# Fitting a helical minibinder to a GAF domain surface

A surface that mixes hydrocarbon with charge poses a double problem: a partner must cover the nonpolar side chains without stranding the polar ones away from water. The site in this case, on a GAF domain-containing protein from Bacillota, combined helices bearing leucines, isoleucines and tyrosines with several acidic residues.

Target sequence: MLDGEHDLIANMSNLVSLIFNSDQNINGTTYYRLKNGELILGPFQGKPACVHIPLGRGVCGTAAALKKTVIVSNVHKFEGHIACDKDSNSEIVVPIFSKNEFWGVLDLDSTKFNYFDKNDQEYLEKIGNYIFGI

The starting design was a 72-residue minibinder with three helices: RPRTGLRMIFILARILLSDEGEDIEEAFEELEELEEEVRRDYPRGSGDEDRTDREIAEALMEEFKEEYRRRR

Backbone model:
């Protein structure tokens, strides 16, 4: 699984799988990387996801533009929402940095409303960034 | 309250991926604390929801301990 592995793709792949399988109310867990001014789909679990997300668009694009965590209690009321999975009702997106440079985001969706909070932010920021600092 | 699953995943990441013995020791101490919390907060004979969380936590803790032994 993660046993001493330092390959970034492998670690991201296992991490999204661990997060996704840790909670039945999470219906999507996705890394997006910044490339050529937009977010590009990386390792994920869940239903097929959006491949390209412009900066400033959707929850992921907003978090990327701000380089800050965005917690959305109801994605259907979020201005500019991009509905990659119609079963999603709430979302958290955390920024990911590599060597102090913005790398992309880690995105979690839930089928529940108001599912994510500041405690989730704290741990997702730690977990999602950990594999980029080793 | 932080989710047990996310706490356990962060503990697992440090035990499995860290090259630093201090990080691994801290993660193991956190694992022991989490075990105590799970046993206290989700005693045997709890309802189905509490039992499911306990079963998930116990399975992850067994996996952590197995991987820790392999790292040593």
């Amino acid at each position: 699984m993660l046993d001493g592995e330092h390959d970034l793709i492998a670690n991201m792949s296992n991490l999204v799988s661990l997060i996704f399988n840790s909670d039945q109310n999470i219906n999507g867990t996705t890394y997006y990387r910044l490339k050529n001014g937009e977010l590009i789909l990386g390792p994920f679990q869940g239903k097929p996801a959006c491949v390209h997300i412009p900066l400033g668009r959707g929850v992921c694009g907003t978090a990327a533009a701000l380089k800050k965590t965005v917690i959305v209690s109801n994605v259907h009321k979020f201005e500019g929402h991009i509905a990659c999975d119609k079963d999603s009702n709430s979302e958290i997106v955390v920024p990911i940095f590599s060597k102090n440079e913005f790398w992309g985001v880690l995105d979690l969706d839930s089928t529940k409303f108001n599912y994510f909070d500041k405690n989730d932010q704290e741990y997702l920021e730690k977990i999602g960034n950990y594999i980029f600092g080793i | 309250r932080p989710r047990t699953g996310l706490r356990m995943i962060f503990i697992l990441a440090r035990i499995l991926l860290s090259d630093e013995g201090e990080d691994i020791e801290e993660a193991f101490e956190e694992l022991e604390e989490l075990e105590e919390e799970v046993r206290r907060d989700y005693p045997r004979g709890s309802g189905d929801e509490d039992r499911t969380d306990r079963e998930i936590a116990e399975a992850l803790m067994e996996e952590f301990k197995e991987e820790y032994r392999r790292r040593r």

All structures and changes in binding described here came from a computer model judging predicted complexes, and none was measured. Each candidate was made from, and compared with, the best design up to that point, called the current lead.

## 1. Positions 10, 23 and 52

The first candidate changed phenylalanine 10 to tryptophan, aspartate 23 to glutamate and threonine 52 to arginine, and was expected to enhance affinity. Like the phenylalanine, Trp10 lay against the target's Tyr123, Lys126, Ile127 and Tyr130. Asp23 had only grazed Tyr130, whereas the longer Glu23 rested on it and formed a hydrogen bond, although binder Ala13 lost contact with that ring. Arg52 just reached target Gln24.

The new hydrogen bond was a plausible contributor, but no swap was tested alone. All three were carried forward.

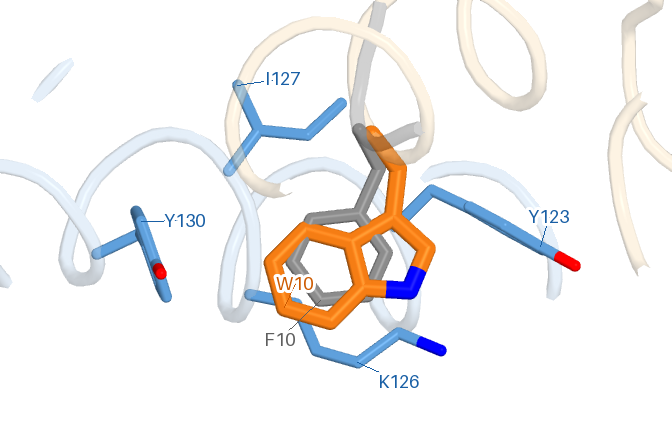
Phenylalanine 10 to tryptophan, with the old side chain in gray, the new in orange and target Tyr123, Lys126, Ile127 and Tyr130 in blue. Only one of the repeated predictions is pictured each time, with dashes for its possible hydrogen bonds; only those that persist from model to model count as bonds in the text.

## 2. Position 12

Changing leucine 12 to phenylalanine had an essentially neutral predicted effect. Neither side chain held a consistent contact with the target in this comparison, so the ring probably had little to offer. The current lead stood.

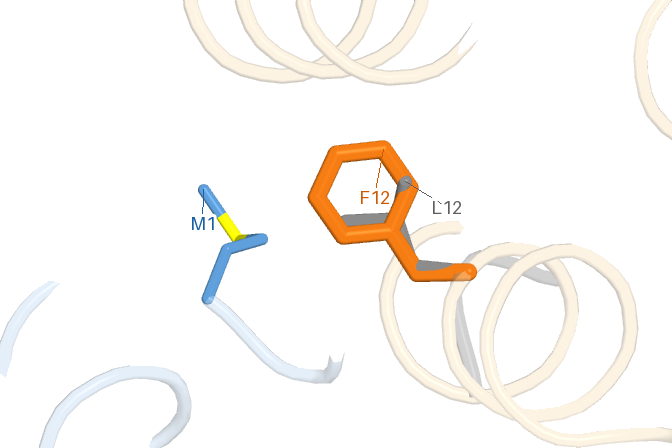
Leucine 12 to phenylalanine, shown with target Met1.

## 3. Position 64

The swap of phenylalanine 64 to alanine made the design more likely to bind, by the model. Neither residue engaged the target from this site on the third helix, and binder Arg71 lost a salt bridge to target Asp3. The contacts did not explain the gain. This candidate became the current lead.

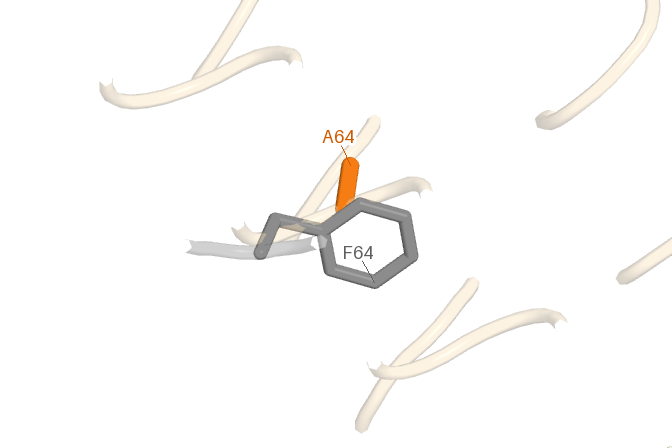
Phenylalanine 64 to alanine, with no target residue near enough to be drawn.

## 4. Positions 6, 7 and 70

Together, leucine 6 to glutamate, arginine 7 to glutamine and arginine 70 to tyrosine left predicted affinity about the same. Leu6, on the first helix, had nestled among target Ile19, Asp120, Tyr123, Leu124 and Ile127. Glu6 gave up the isoleucines and brought its negative charge near Asp120, but still touched Tyr123 and Leu124. Gln7 stayed on target Tyr123, while Tyr70 lacked the arginine's salt bridge to target Asp3.

These changes looked costly, and the contacts did not reveal why they were tolerated. None of the swaps was kept.

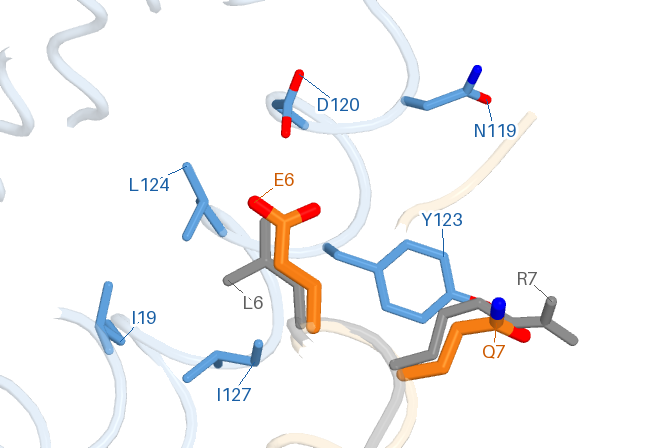
Leucine 6 to glutamate and arginine 7 to glutamine, with target Ile19, Asp120, Tyr123, Leu124 and Ile127.

## 5. Position 18

For serine 18 to phenylalanine, the predicted effect was negative. The serine, in the loop after the first helix, had merely brushed target Tyr130, while the ring spread across Asn11, Leu15, Tyr130 and Ile131. The binder shifted, however, and despite new contacts elsewhere, its Pro2 left target Tyr123 and its Arg3 lost a hydrogen bond to target Tyr115.

Accommodating the ring apparently cost more at the binder's amino terminus than it returned locally. Ser18 was retained.

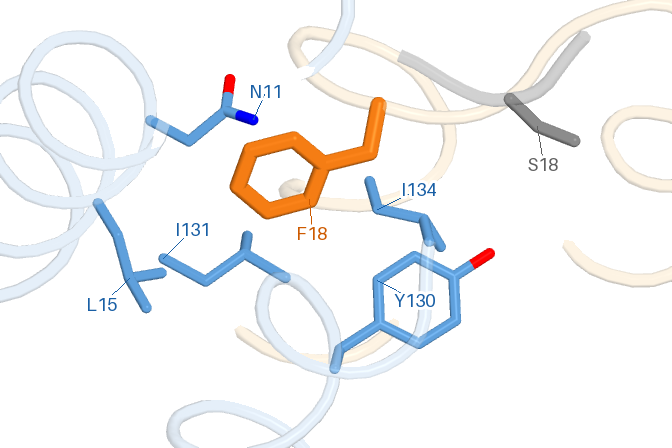
Serine 18 to phenylalanine, with the old binder laid onto the new pose beside target Asn11, Leu15, Tyr130 and Ile131.

## 6. Position 10

With tryptophan 10 changed to tyrosine, the design was about as likely to bind, by the model. The smaller ring preserved contact with target Tyr123, Lys126 and Ile127 but no longer reached Tyr130. This suggested that either aromatic face covered the important part of the patch. Trp10 stayed in the current lead.

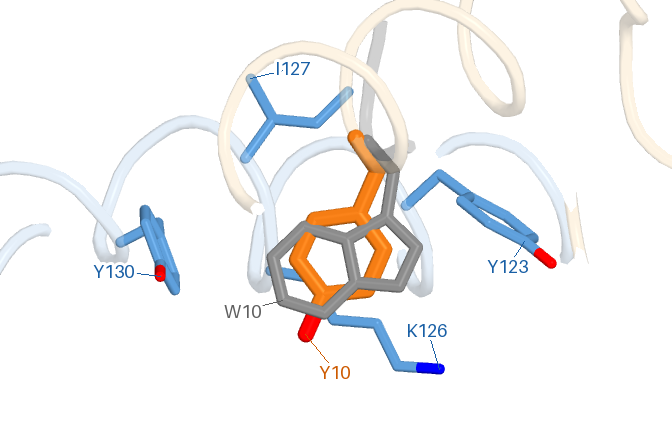
Tryptophan 10 to tyrosine, beside target Tyr123, Lys126, Ile127 and Tyr130.

## 7. Position 14

Swapping arginine 14 to leucine was expected to reduce affinity. Both side chains leaned on target Tyr130 from the first helix, so the visible differences lay elsewhere. Binder Pro2 lost target Asn119 and Tyr123, and binder Arg3 lost a hydrogen bond to target Tyr115 while gaining a salt bridge to target Asp23. The penalty may have come from that distant rearrangement, and the swap was dropped.

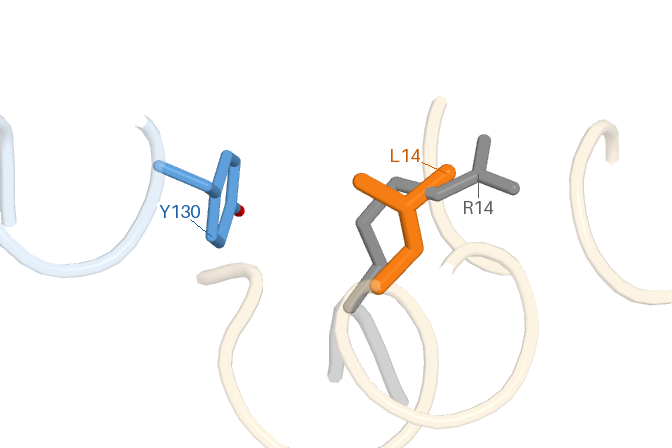
Arginine 14 to leucine, next to target Tyr130.

## 8. Positions 1, 3 and 7

A candidate combining arginine 1 to glutamate, arginine 3 to glutamine and arginine 7 to tyrosine was less likely to bind, by the model. Arg3 had formed a salt bridge with target Asp120 and hydrogen bonds to target Tyr115, including its backbone. Neutral Gln3 instead hydrogen-bonded to target Asp23. Position 1 lost a glancing contact with target Asn119, and Tyr7 remained against target Tyr123.

Arginine can pair with a carboxylate while donating further hydrogen bonds, making its loss at position 3 the likeliest cause, though that swap was not isolated. The current lead was unchanged.

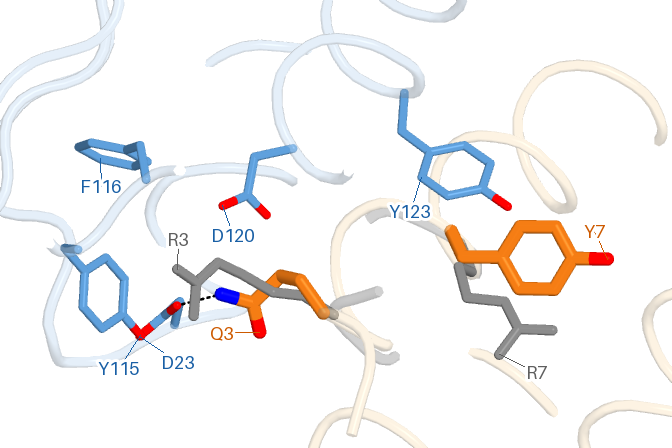
Arginine 3 to glutamine and arginine 7 to tyrosine, with target Asp23, Tyr115, Asp120 and Tyr123.

## 9. Positions 9 and 16

Little change in affinity was expected from isoleucine 9 to threonine with leucine 16 to tyrosine. Thr9 kept target Leu18 and Ile127 but let go of Ile19. Tyr16 lost contact with target Leu2 while preserving the main-chain hydrogen bond to target Gly4, which needs no particular side chain. Threonine branches as isoleucine does, and that shape may have partly offset its polarity. Neither swap was adopted.

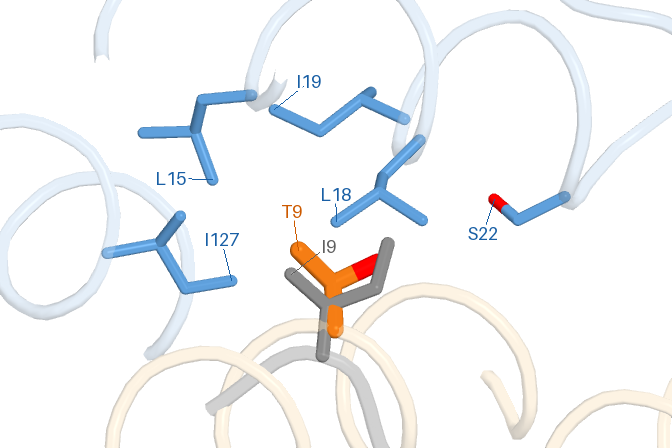
Isoleucine 9 to threonine, among target Leu15, Leu18, Ile19, Ser22 and Ile127.

## 10. Position 6

The predicted effect of leucine 6 to proline was negative. Of the target residues around the leucine, proline touched only Tyr123, abandoning Ile19, Asp120, Leu124 and Ile127. The binder's nearby Pro2 and Arg3 also lost contacts. Proline has a short reach and no amide hydrogen, so both poorer filling and a disturbed helix were plausible causes. Leu6 remained.

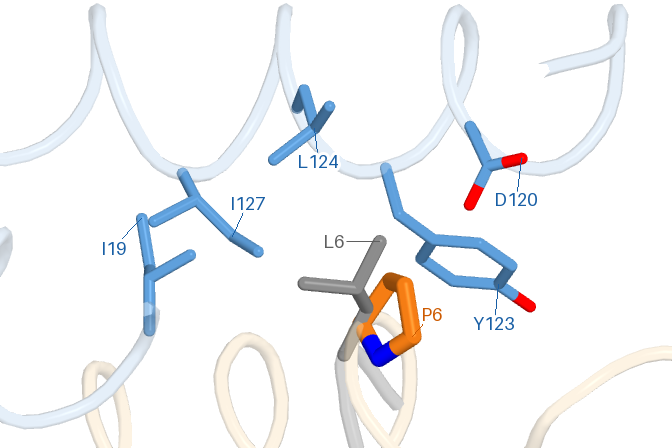
Leucine 6 to proline, facing target Ile19, Asp120, Tyr123, Leu124 and Ile127.

## 11. Positions 1, 17 and 18

Changing arginine 1 to glycine, leucine 17 to threonine and serine 18 to leucine was expected to reduce affinity sharply. At the end of the first helix, Leu17 had spanned target Leu2, Gly4, Asn11, Tyr130 and Ile134. Thr17 retained only Leu2 and Tyr130, adding a hydrogen bond to the latter. Gly1 and Leu18 scarcely met the target.

Binder Pro2 also moved to different partners, and Arg3 lost its bond to the backbone of target Tyr115. Either end of the helix could have accounted for the decline, and the candidate was set aside.

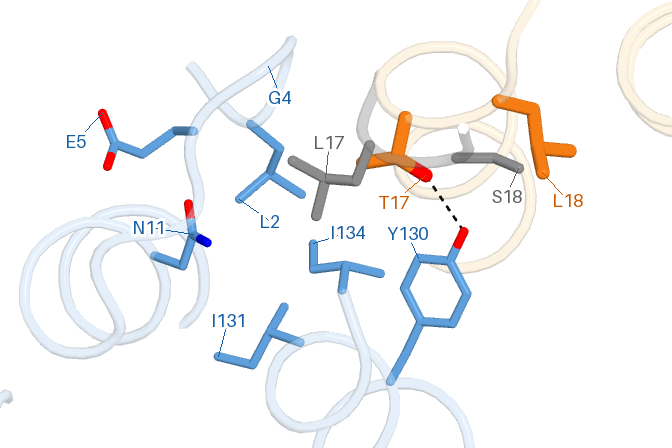
Leucine 17 to threonine and serine 18 to leucine, with target Leu2, Gly4, Asn11, Tyr130 and Ile134.

## 12. Positions 2 and 17

Pairing proline 2 to isoleucine with leucine 17 to threonine made the design far less likely to bind, by the model. Pro2 had rested on target Asn119 and Tyr123, whereas Ile2 found no lasting partner. Thr17 touched only target Leu2 and Ile134.

Another large decline involving Thr17 suggested that this position needed leucine's broader nonpolar surface, although the swap had not been made alone. Both changes were discarded.

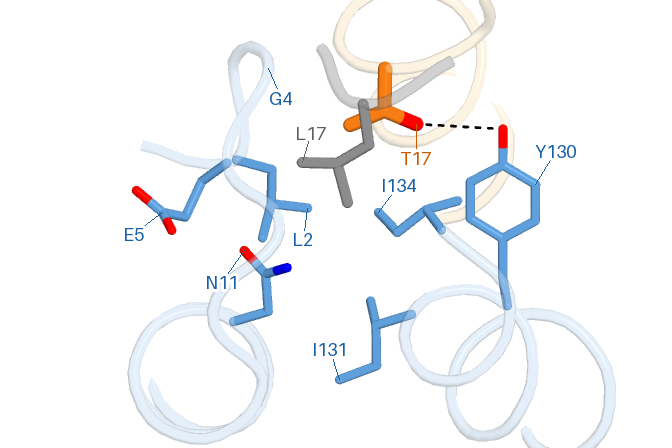
Leucine 17 to threonine, shown with target Leu2, Gly4, Asn11, Tyr130 and Ile134.

## 13. Positions 2, 16 and 67

Proline 2 to isoleucine, leucine 16 to tyrosine and glutamate 67 to aspartate had a negative predicted effect. Ile2 again forfeited target Asn119 and Tyr123. Tyr16 maintained the contacts with target Leu2 and Gly4, and the shorter Asp67 no longer placed a like charge near target Asp3.

Because the latter changes looked harmless, suspicion fell on the loss of proline, whose ring may have held the terminal loop in shape. The current lead was kept.

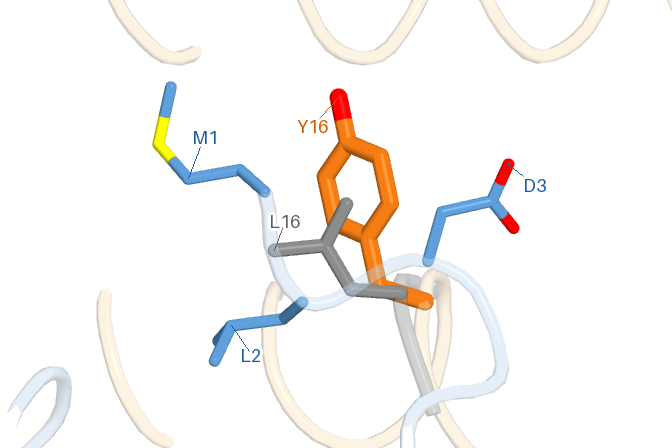
Leucine 16 to tyrosine, near target Met1, Leu2 and Asp3.

## 14. Positions 3, 10 and 52

For arginine 3 to aspartate, tryptophan 10 to serine and arginine 52 to tyrosine, the predicted effect was strongly negative. The model could not place this binder reliably, so its contacts were unknown.

In the current lead, Arg3 paired with target Asp120, Trp10 covered the patch around target Ile127, and Arg52 hydrogen-bonded to target Gln24. The charge reversal and the loss of the large ring could each have hurt, but the swaps could not be separated. None was carried forward.

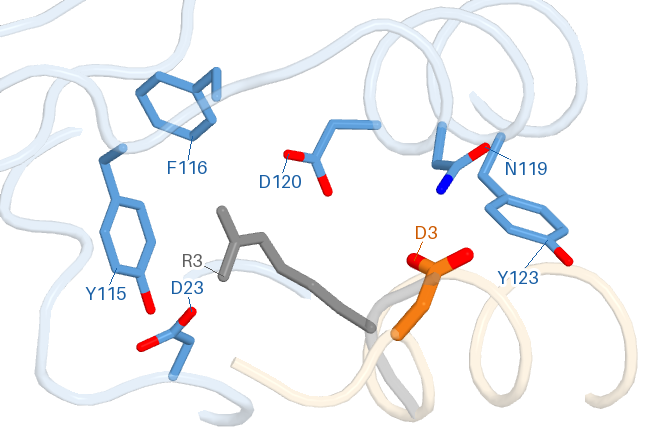
Arginine 3 to aspartate, with target Asp23, Tyr115, Asn119, Asp120 and Tyr123.

## 15. Positions 8 and 9

Methionine 8 to leucine with isoleucine 9 to valine was expected to enhance affinity. Position 8 had no stable target contact before or after, and Val9 met the same target residues as isoleucine: Leu18, Ile19 and Ile127.

Elsewhere, the hydrogen bond to the backbone of target Gly4 passed from binder Leu16 to Asp19, which also approached the like charge of target Asp3. Binder Asp53 gained a hydrogen bond to target Gln24, while Leu12 and Leu16 of the binder lost nonpolar contacts. A subtle reseating may have helped, though neither swap could be credited alone. This candidate became the current lead.

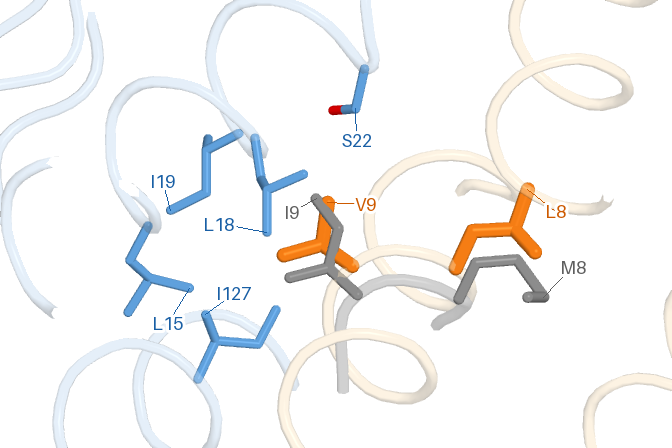
Isoleucine 9 to valine and methionine 8 to leucine, with target Leu18, Ile19, Ser22 and Ile127.

## 16. Positions 6, 19 and 23

After swaps of leucine 6 to arginine, aspartate 19 to leucine and glutamate 23 to glutamine, binding was far less likely, by the model. No dependable arrangement of the complex emerged.

Judging from the current lead, Arg6 would have pushed a bulky, charged group toward target Leu124 and Ile127. Leu19 could not have reproduced an aspartate's hydrogen bonding to target Gly4 and His6, and Gln23 might have altered the bond to target Tyr130. The cause remained unresolved, and the candidate was rejected.

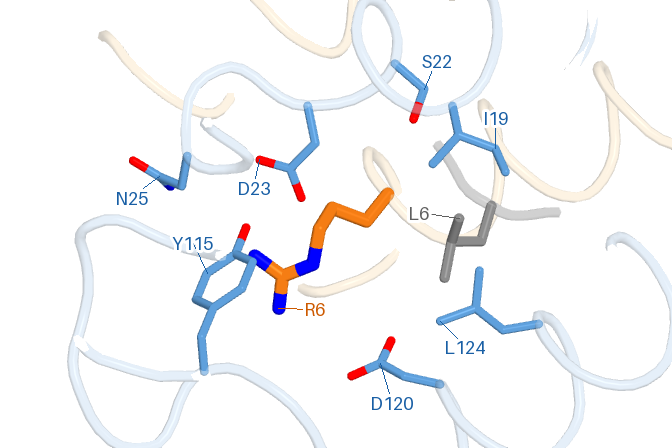
Leucine 6 to arginine, with the variant laid onto the earlier design's pose beside target Ile19, Asp23, Asp120 and Leu124.

## 17. Positions 6 and 9

Leucine 6 to aspartate with valine 9 to leucine was expected to reduce affinity greatly. Asp6 set its charge beside target Asp120 and lost Leu124 and Ile127. Leu9 exchanged target Ile127 for Ser22, so neither position now covered that isoleucine. Binder Arg3 also lost a hydrogen bond to target Tyr115.

Repulsion alone seemed an insufficient explanation, since the candidate with Glu6 had been tolerated. Aspartate's shorter reach, the swap at position 9, or both may have made the difference. Neither was retained.

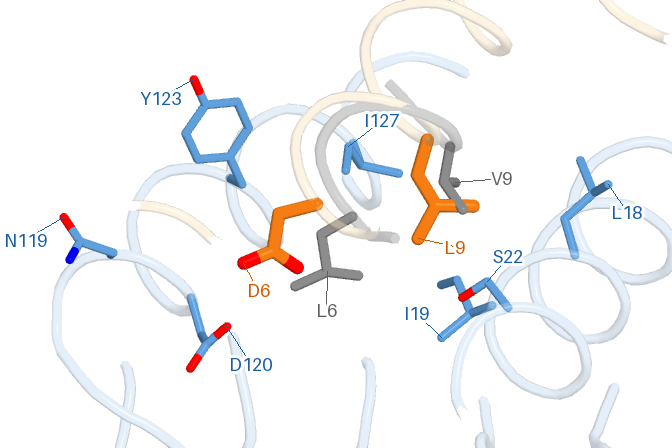
Leucine 6 to aspartate and valine 9 to leucine, with target Leu18, Ile19, Ser22, Asp120, Tyr123 and Ile127.

## The resulting design and the site's preferences

Candidate 15 was the best overall and, by the model, far more likely to bind than the starting design. It carried Leu8, Val9, Trp10, Glu23, Arg52 and Ala64.

Final sequence: RPRTGLRLVWILARILLSDEGEEIEEAFEELEELEEEVRRDYPRGSGDEDRRDREIAEALMEEAKEEYRRRR

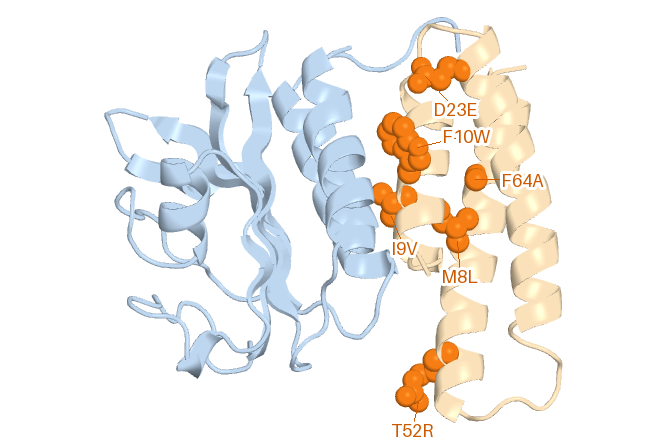
The whole final complex, with the target in pale blue, the binder in pale orange and side chains that differ from the start as orange spheres.

The predictions favored a binder whose first helix laid a nonpolar face along the target. That meant leucine at position 6 reaching target Leu124 and Ile127, a compact branched residue at 9 against target Leu18 and Ile19, an aromatic ring at 10 over target Tyr123 and Lys126, and probably leucine at 17 near target Asn11 and Ile134.

Around that face, the favored design held Pro2 against target Tyr123, Arg3 against target Tyr115 and Asp120, and Arg14 and Glu23 against target Tyr130. Its Asp19 hydrogen-bonded to the target's amino-terminal loop, and its Arg52 and Asp53 to target Gln24. Alanine was preferred to phenylalanine at binder position 64, for no evident interfacial reason.

Among binder swaps, the predictions disfavored proline at 6, leucine at 14 and phenylalanine at 18. Less directly, combined swaps argued against aspartate or arginine at 6, threonine at 17, and replacing Pro2 or Arg3. Even added nonpolar contact was disfavored when it came with a loosening of the binder's amino-terminal loop.